The target is a bacterial protein containing a DUF6972 domain, and the sequence used here may be just one domain of it. Its site is an arginine-rich surface of strands and loops, with a helix at one edge and a tail ending in two glutamates. The binder is a 112-residue nanobody, numbered sequentially along the chain rather than by an antibody scheme. All structures here are computed, so every effect on binding is a prediction rather than a measurement.

Target sequence: MSGISRQITLDYRHVAKHLQDTPQMQRLLNRGIAAHVFKDEATMNRVAQAIIENGEFTGIIREYERYGMFFDEPVGYRISPDGSRIPLYYGEIKVNAHDQYHVIPRTRPSEE

Starting nanobody: EVQLVESGGGLVQAGGSLRLSCVASGITIRYAQLAWYRQPPGNERDWVATIYEGWTWYADSVKGRFTVSRDNAKNTLYLQMNSLEPEDTATYYCWDVENDIWGQGTLVTVSS

Here is the predicted structure of the unmutated complex.
Amino acid sequence: MSGISRQITLDYRHVAKHLQDTPQMQRLLNRGIAAHVFKDEATMNRVAQAIIENGEFTGIIREYERYGMFFDEPVGYRISPDGSRIPLYYGEIKVNAHDQYHVIPRTRPSEE
Amino acid sequence: EVQLVESGGGLVQAGGSLRLSCVASGITIRYAQLAWYRQPPGNERDWVATIYEGWTWYADSVKGRFTVSRDNAKNTLYLQMNSLEPEDTATYYCWDVENDIWGQGTLVTVSS
């Protein structure tokens, strides 16, 4: 695992939709869209830091560099519009052209 | 590039059935969050159904009558519409949630 060797900064615009019980999460559910959310902000920060240190580059999709890693325990949930949830074990950082990042819990790495 | 192309729309009598298709390229639909939306004449787009991995979700107005499914080998999303009602008249779109890509739409007209 190689991690991310350059300085990157958190893109706050994407934080709330990836945390449980936010208005941003609820807007996704109201539109019939499953939400990918971390257990809490502490988990989000821990996952982001782990990926920065040890994550694997998985490619560039739609202008974002992608880095990620699997975790031994769930880091978050996919919450469906009906309220059901499944555990998520993969964290992914997306880095835009301005070296801003956000982190998303997922089942597996993003694909083209 | 990601592309979505809907087909299968047409004119059908109330109580009838249609199957819509959405052929995807540039993504592997097995892992994608994909949704069907519809836009009735003169109205805004409404959510119809979502499929994500092994889970499906439906709007209350279509539950029990519509079934979303996919064929991973053909990279194609389907919407089976049964017991059609005039209120189902709309242009139907498929949507790739992560990439924010919409198809061109296919018109369904249900006559009484």

Each mutant is built on the best design so far, the incumbent, and compared with it. All edits are in the binder.

The Y52F change in CDR2 seems to hurt predicted binding badly. Tyr52 lies against the target's Ala34, His36 and Arg78 and hydrogen-bonds to His36. Phenylalanine keeps the ring but lacks the hydroxyl, and the mutant cannot be placed reliably, suggesting that the polar contact matters.

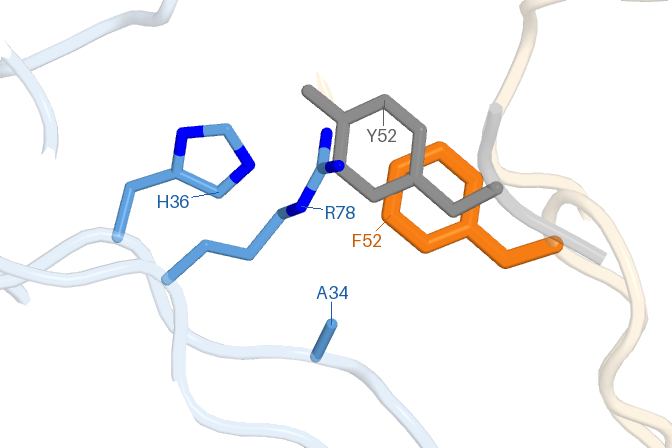
Y52F beside target Ala34, His36 and Arg78, with the old side chain gray, the new one orange and target residues blue. These views use one predicted model apiece and draw its polar contacts as dashes; some don't hold up in repeat predictions, and the text doesn't count them.

What T28N, Y31N, Q33D and E98Q together produce is much weaker predicted binding. In CDR1, Thr28 and Tyr31 meet the target's tail, and Gln33 hydrogen-bonds to its Ala34 backbone. In CDR3, Glu98 forms salt bridges with target Arg66, Lys94 and Arg106, which neutral glutamine cannot do. No dependable pose emerges, and the blame cannot be divided.

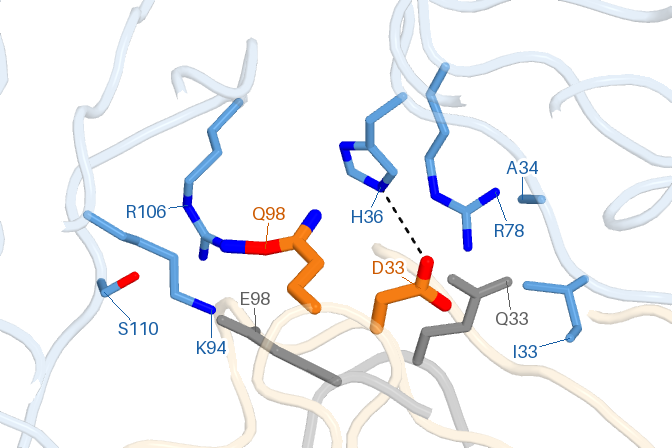
E98Q and Q33D with target Ile33, Ala34, Lys94 and Arg106.

Predicted affinity for the Q33L and W57N mutant drops sharply. Leucine cannot supply Gln33's hydrogen bond, and asparagine offers far less surface than CDR2's Trp57 lays against target Ser80 and Pro81. Either loss could explain why the complex becomes uncertain.

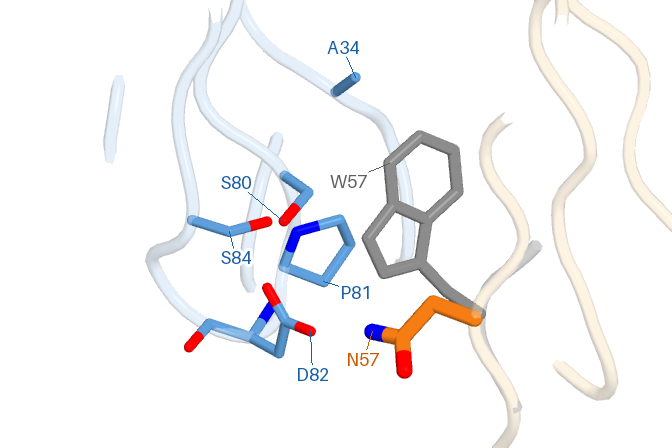
W57N on the incumbent's pose, near target Ser80 and Pro81.

The N99L mutant's modelled engagement with the target likely fades. Asn99 in CDR3 only brushes target Arg62, and the mutant has no clear placement, so the contacts explain little. A greasy side chain may be unwelcome in such charged surroundings.

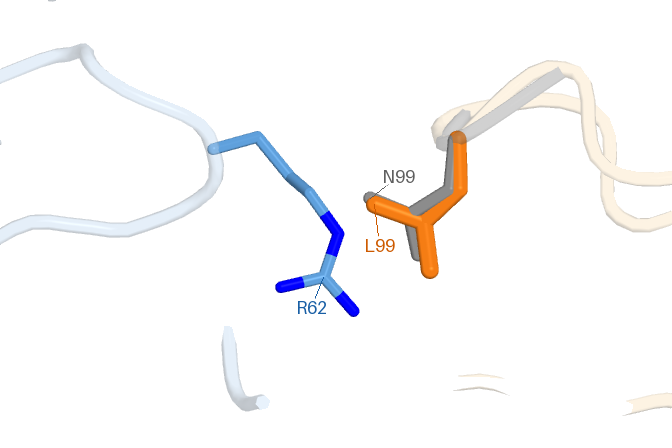
N99L on the incumbent's pose, beside target Arg62.

The computed interaction suffers heavily with Y31R, Q33W, W57V and V97L. The binder's Gln33 and Val97 both rest on target Ile33, where larger replacements may crowd each other. The aromatic rings that met target Glu111 and Pro81 also go. Without a credible pose, these causes cannot be separated.

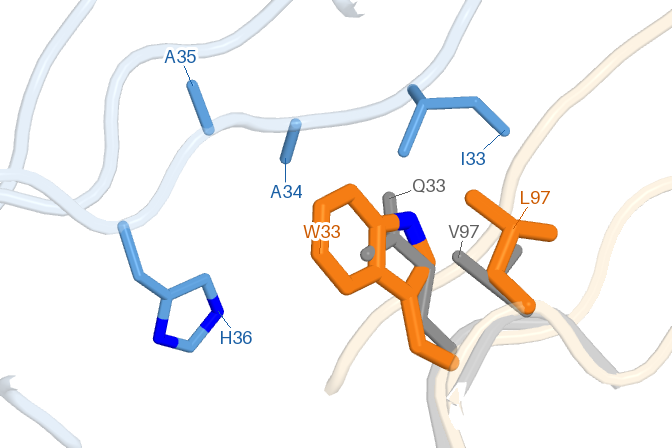
Q33W and V97L on the incumbent's pose, around target Ile33 and Ala34.

E53P: a far worse binder, by prediction. Glu53 in CDR2 forms salt bridges with target Arg78 and Arg108. Proline removes the charge and restricts the backbone, and either could leave this version of the loop without a settled position.

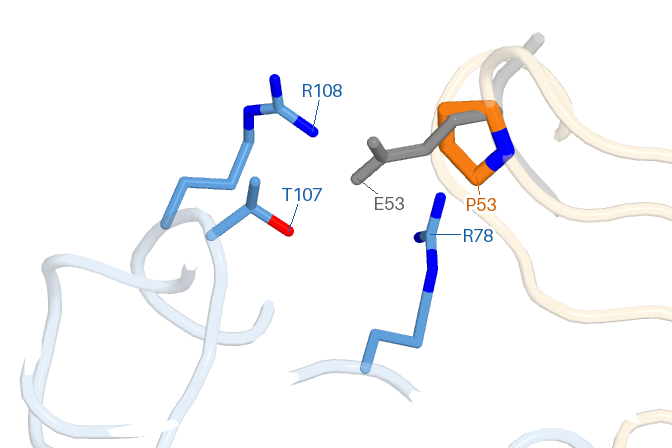
E53P on the incumbent's pose, with target Arg78, Thr107 and Arg108.

The T50I and Y52L pair seems to do great harm to predicted binding. Thr50 in CDR2 hydrogen-bonds to the backbone of target Gly32, and Tyr52 to target His36. Neither replacement side chain can make such a bond, which plausibly explains why no firm pose is found.

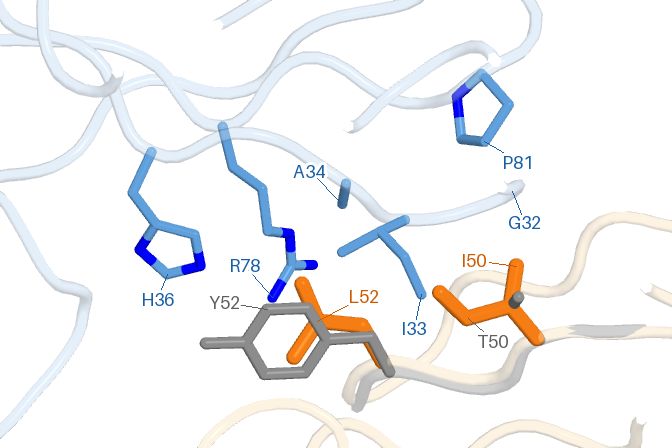
Y52L and T50I on the incumbent's pose, near target Gly32 and His36.

What G26D, I27L, E53M and N99L yield is weaker predicted binding. Gly26 and Ile27 in CDR1 only graze the target, while methionine cannot keep Glu53's salt bridges. The pose is unresolved, and since N99L is a setback alone, little can be concluded about the other edits.

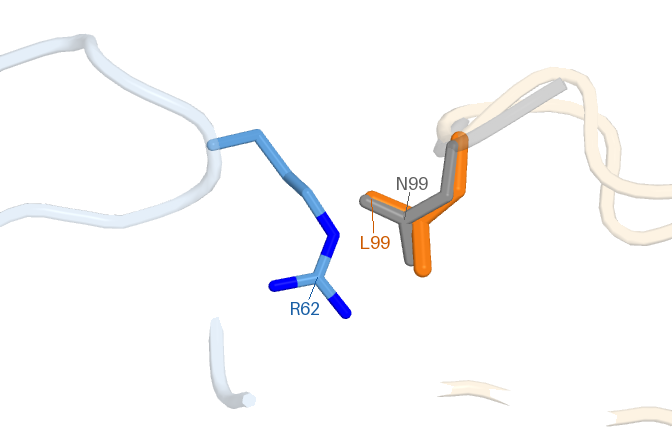
N99L from the combined mutant, overlaid on the incumbent's pose by target Arg62.

Predicted affinity for the A32K mutant goes up. Ala32 in CDR1 makes no lasting contact, whereas lysine reaches the backbone of target Glu111 and Glu112 and hydrogen-bonds there. A long, positive side chain appears well suited to this acidic tail. The mutant becomes the incumbent.

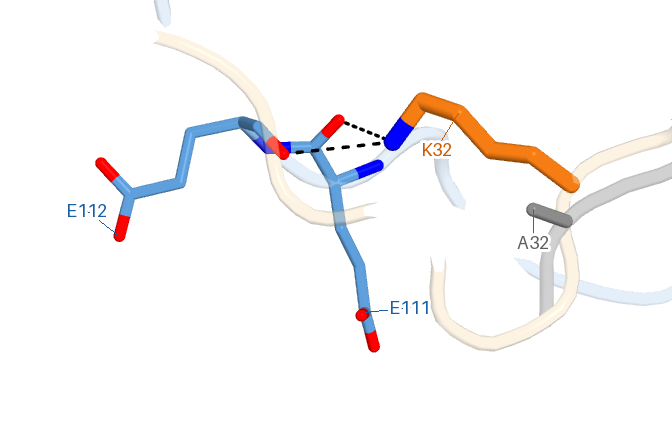
A32K with target Glu111 and Glu112.

The E98D mutant's modelled engagement likely falls away steeply. Glu98 pairs with target Arg66 and Arg106 and hydrogen-bonds to target Ser110. Aspartate keeps the charge but is one carbon shorter, perhaps too short with the loops arranged as they are here, and the binder's placement becomes doubtful.

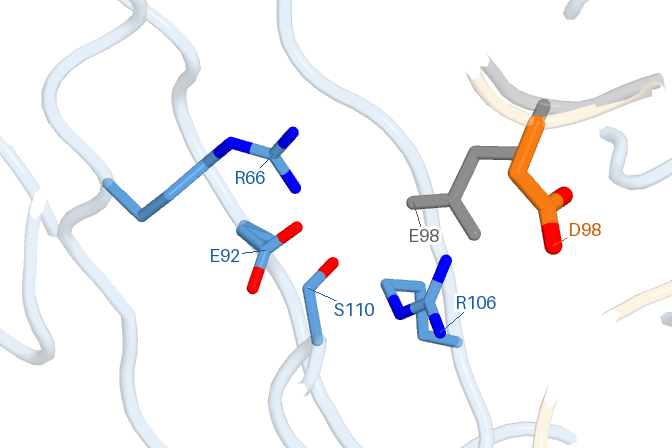
E98D on the incumbent's pose, among target Arg66, Glu92, Arg106 and Ser110.

The computed interaction between the target and the W55A mutant benefits. Trp55 in CDR2 leans on target Arg78, while alanine makes no consistent contact. Losing a contact does not explain a gain, though removing bulk might let the loop settle more comfortably. W55A joins A32K in the incumbent.

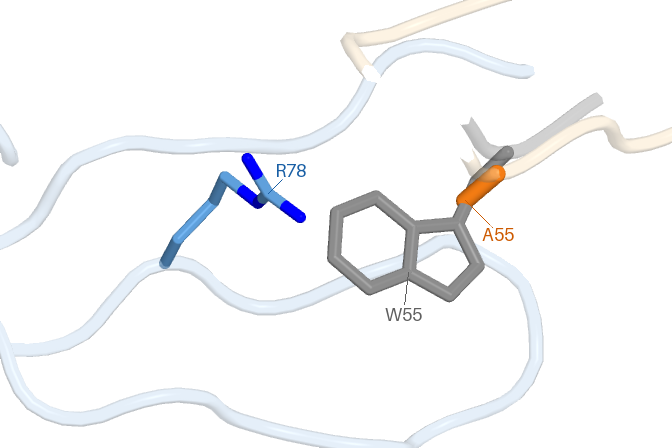
W55A beside target Arg78.

K32R with E98L: a much poorer binder in the model. Arginine preserves Lys32's hydrogen bond to the target's Glu111 backbone. Leucine relieves Glu98's proximity to the like-charged target Glu92, but gives up the salt bridge to Arg106 and only skims Lys94 and Glu111. The lost bridge is the likelier cause, though it is not tested alone.

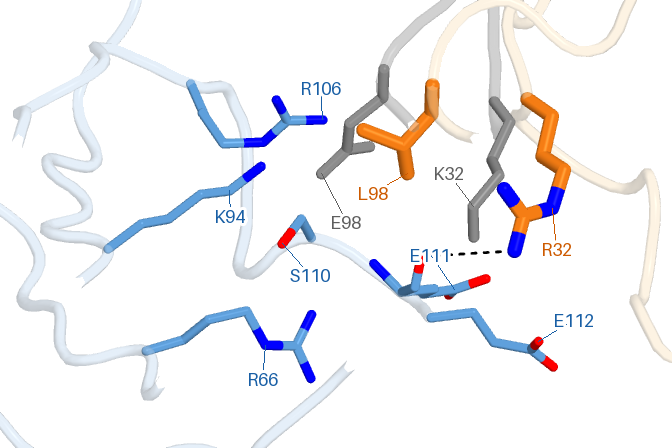
E98L and K32R with target Lys94, Arg106 and Glu111.

The E53W change seems to hurt predicted binding severely. Glu53 still bridges target Arg78 and Arg108 in this incumbent, and a bulky neutral ring cannot replace that charge pairing. The mutant has no trustworthy pose.

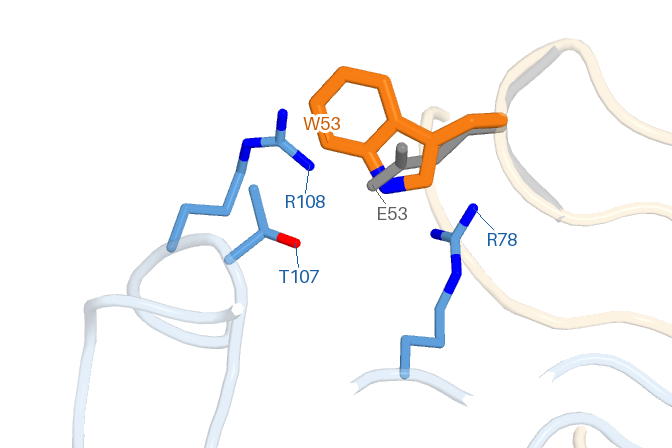
E53W on the incumbent's pose, with target Arg78, Thr107 and Arg108.

What Y52D, G54D, E98D and N99D produce together is tighter predicted binding. Asp52 keeps the hydrogen bond to target His36, stays against Arg78 and adds a backbone hydrogen bond to it, while Asp54 in CDR2 makes no persistent contact. Asp98 retains the salt bridge to target Arg106 and gains a backbone hydrogen bond with Lys94. Asp99 lies against target Ile61 and pairs with Arg66.

CDR1 shifts too. Ile27 meets target Ile61 and Thr28 trades its bond with Glu112 for bonds with Glu111, while Lys32 loses its hydrogen bond to that residue's backbone and Gln33 leaves target Ile33. Extra negative charge plausibly suits this basic surface, and Asp99 may compensate for the shorter Asp98, but no edit can be credited alone. All four enter the incumbent.

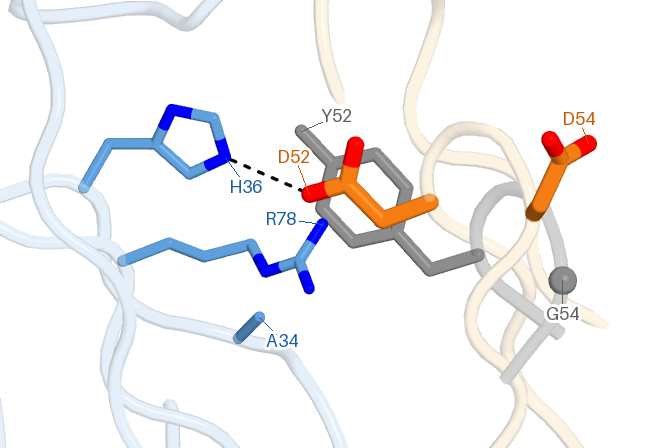
Y52D and G54D near target Ala34, His36 and Arg78.

Predicted affinity for the T50Y mutant plunges. Thr50 reaches the backbone of target Gly32 with a short hydroxyl side chain. Tyrosine carries its hydroxyl much farther out on a ring that probably does not fit, and no convincing complex forms.

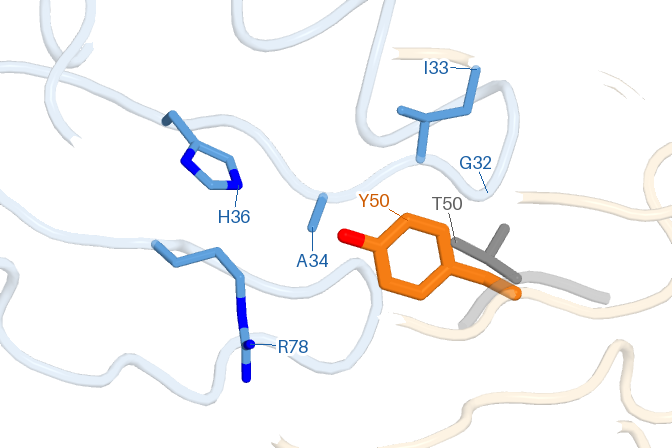
T50Y near target Gly32, Ile33 and Ala34.

With T28S and E53W, modelled engagement likely remains about steady. Ser28 keeps a hydrogen bond to target Glu111, although Thr28's backbone bond and Lys32's salt bridge to that residue are lost. Glu53 now contacts target Thr107 instead of bridging the arginines, which may be why tryptophan is tolerated despite only grazing Arg78 and Arg108. The incumbent stays.

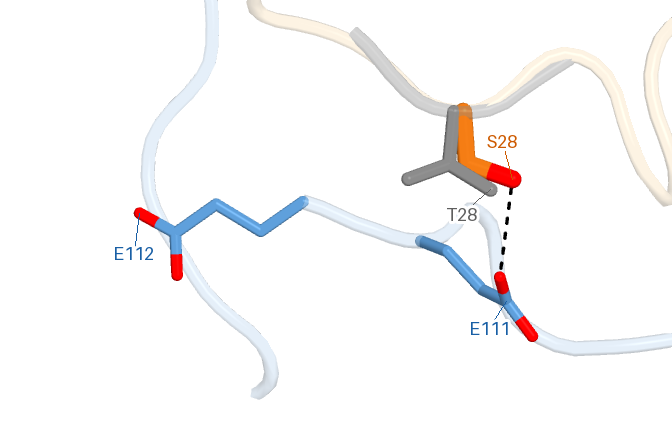
T28S with target Glu111 and Glu112.

The computed interaction suffers with Y31H and V97P. His31 still rests on target Arg108 but lacks Tyr31's backbone hydrogen bond to Arg106, while Pro97 keeps Val97's contact with target Ile33. The binder's Arg30 gains a salt bridge to target Glu111, but Thr28 exchanges its hydrogen bonds there for one to Glu112, and Lys32 leaves Ser110. The rearranged grip on the tail appears less favorable, though either edit could cause it.

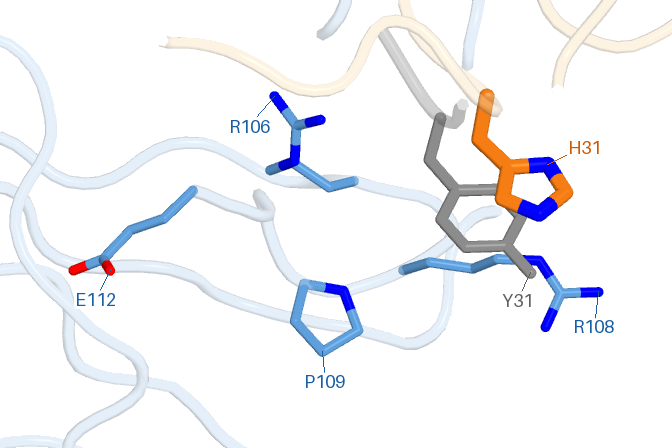
Y31H with target Arg106, Arg108 and Pro109.

I27F with E53W: a better predicted binder. Phe27 puts a broader hydrophobic face where Ile27 met target Ile61. Trp53 lies against target Thr107 without Glu53's hydrogen bond, and Lys32 gains a bond to the target's Ser110 backbone. The earlier E53W mutants make Phe27 a tempting explanation, but it is never tested alone. Both edits are kept.

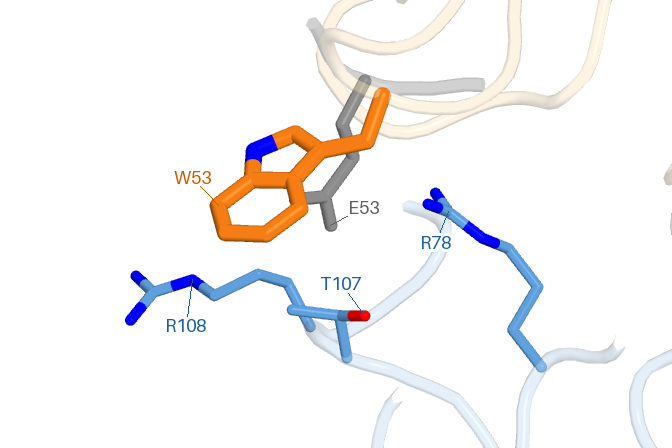
E53W with target Arg78, Thr107 and Arg108.

This incumbent is the best design overall, predicted to bind far better than the start and with a confidently modelled interface. It carries I27F, A32K, Y52D, E53W, G54D, W55A, E98D and N99D.

Final nanobody: EVQLVESGGGLVQAGGSLRLSCVASGFTIRYKQLAWYRQPPGNERDWVATIDWDATWYADSVKGRFTVSRDNAKNTLYLQMNSLEPEDTATYYCWDVDDDIWGQGTLVTVSS

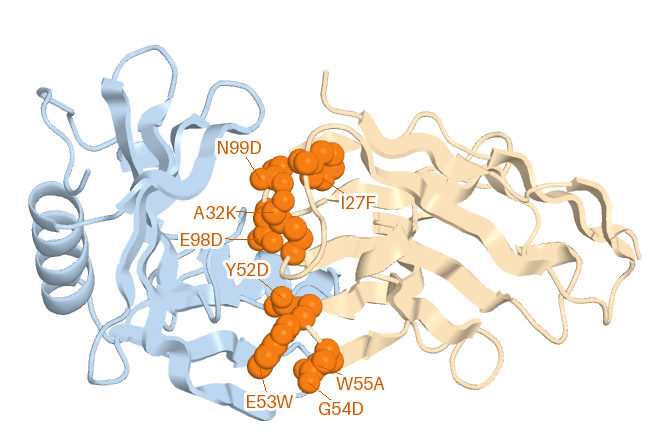
The final complex, with the target pale blue, the binder pale orange and side chains that differ from the start as orange spheres.

The predictions favor a binder that answers each part of the site with matching chemistry. In CDR3, they favor acids at 98 and 99 facing target Arg106 and Arg66, with aspartate at 98 succeeding only alongside other edits. In CDR2, they favor a small hydroxyl at 50 for the target's Gly32 backbone, a hydrogen-bonding side chain at 52 for His36, and little bulk at 55. In CDR1, they favor lysine at 32 and a hydroxyl at 28 for the target's tail, with Tyr31 against Arg108 and Gln33 bonding to Ala34. Hydrophobic cover comes from Phe27 on target Ile61, Trp95 and Val97 on Ile33, Trp57 on Ser80 and Pro81, and framework Trp47 on Arg31 and Gly32, although none of these is tested alone.

The predictions argue against removing the charge at 98, placing leucine at 99, adding bulk at 50, or making 52 purely hydrophobic. Position 53 depends on its surroundings: they favor keeping glutamate while it bridges target Arg78 and Arg108, and accept tryptophan once those bridges are gone.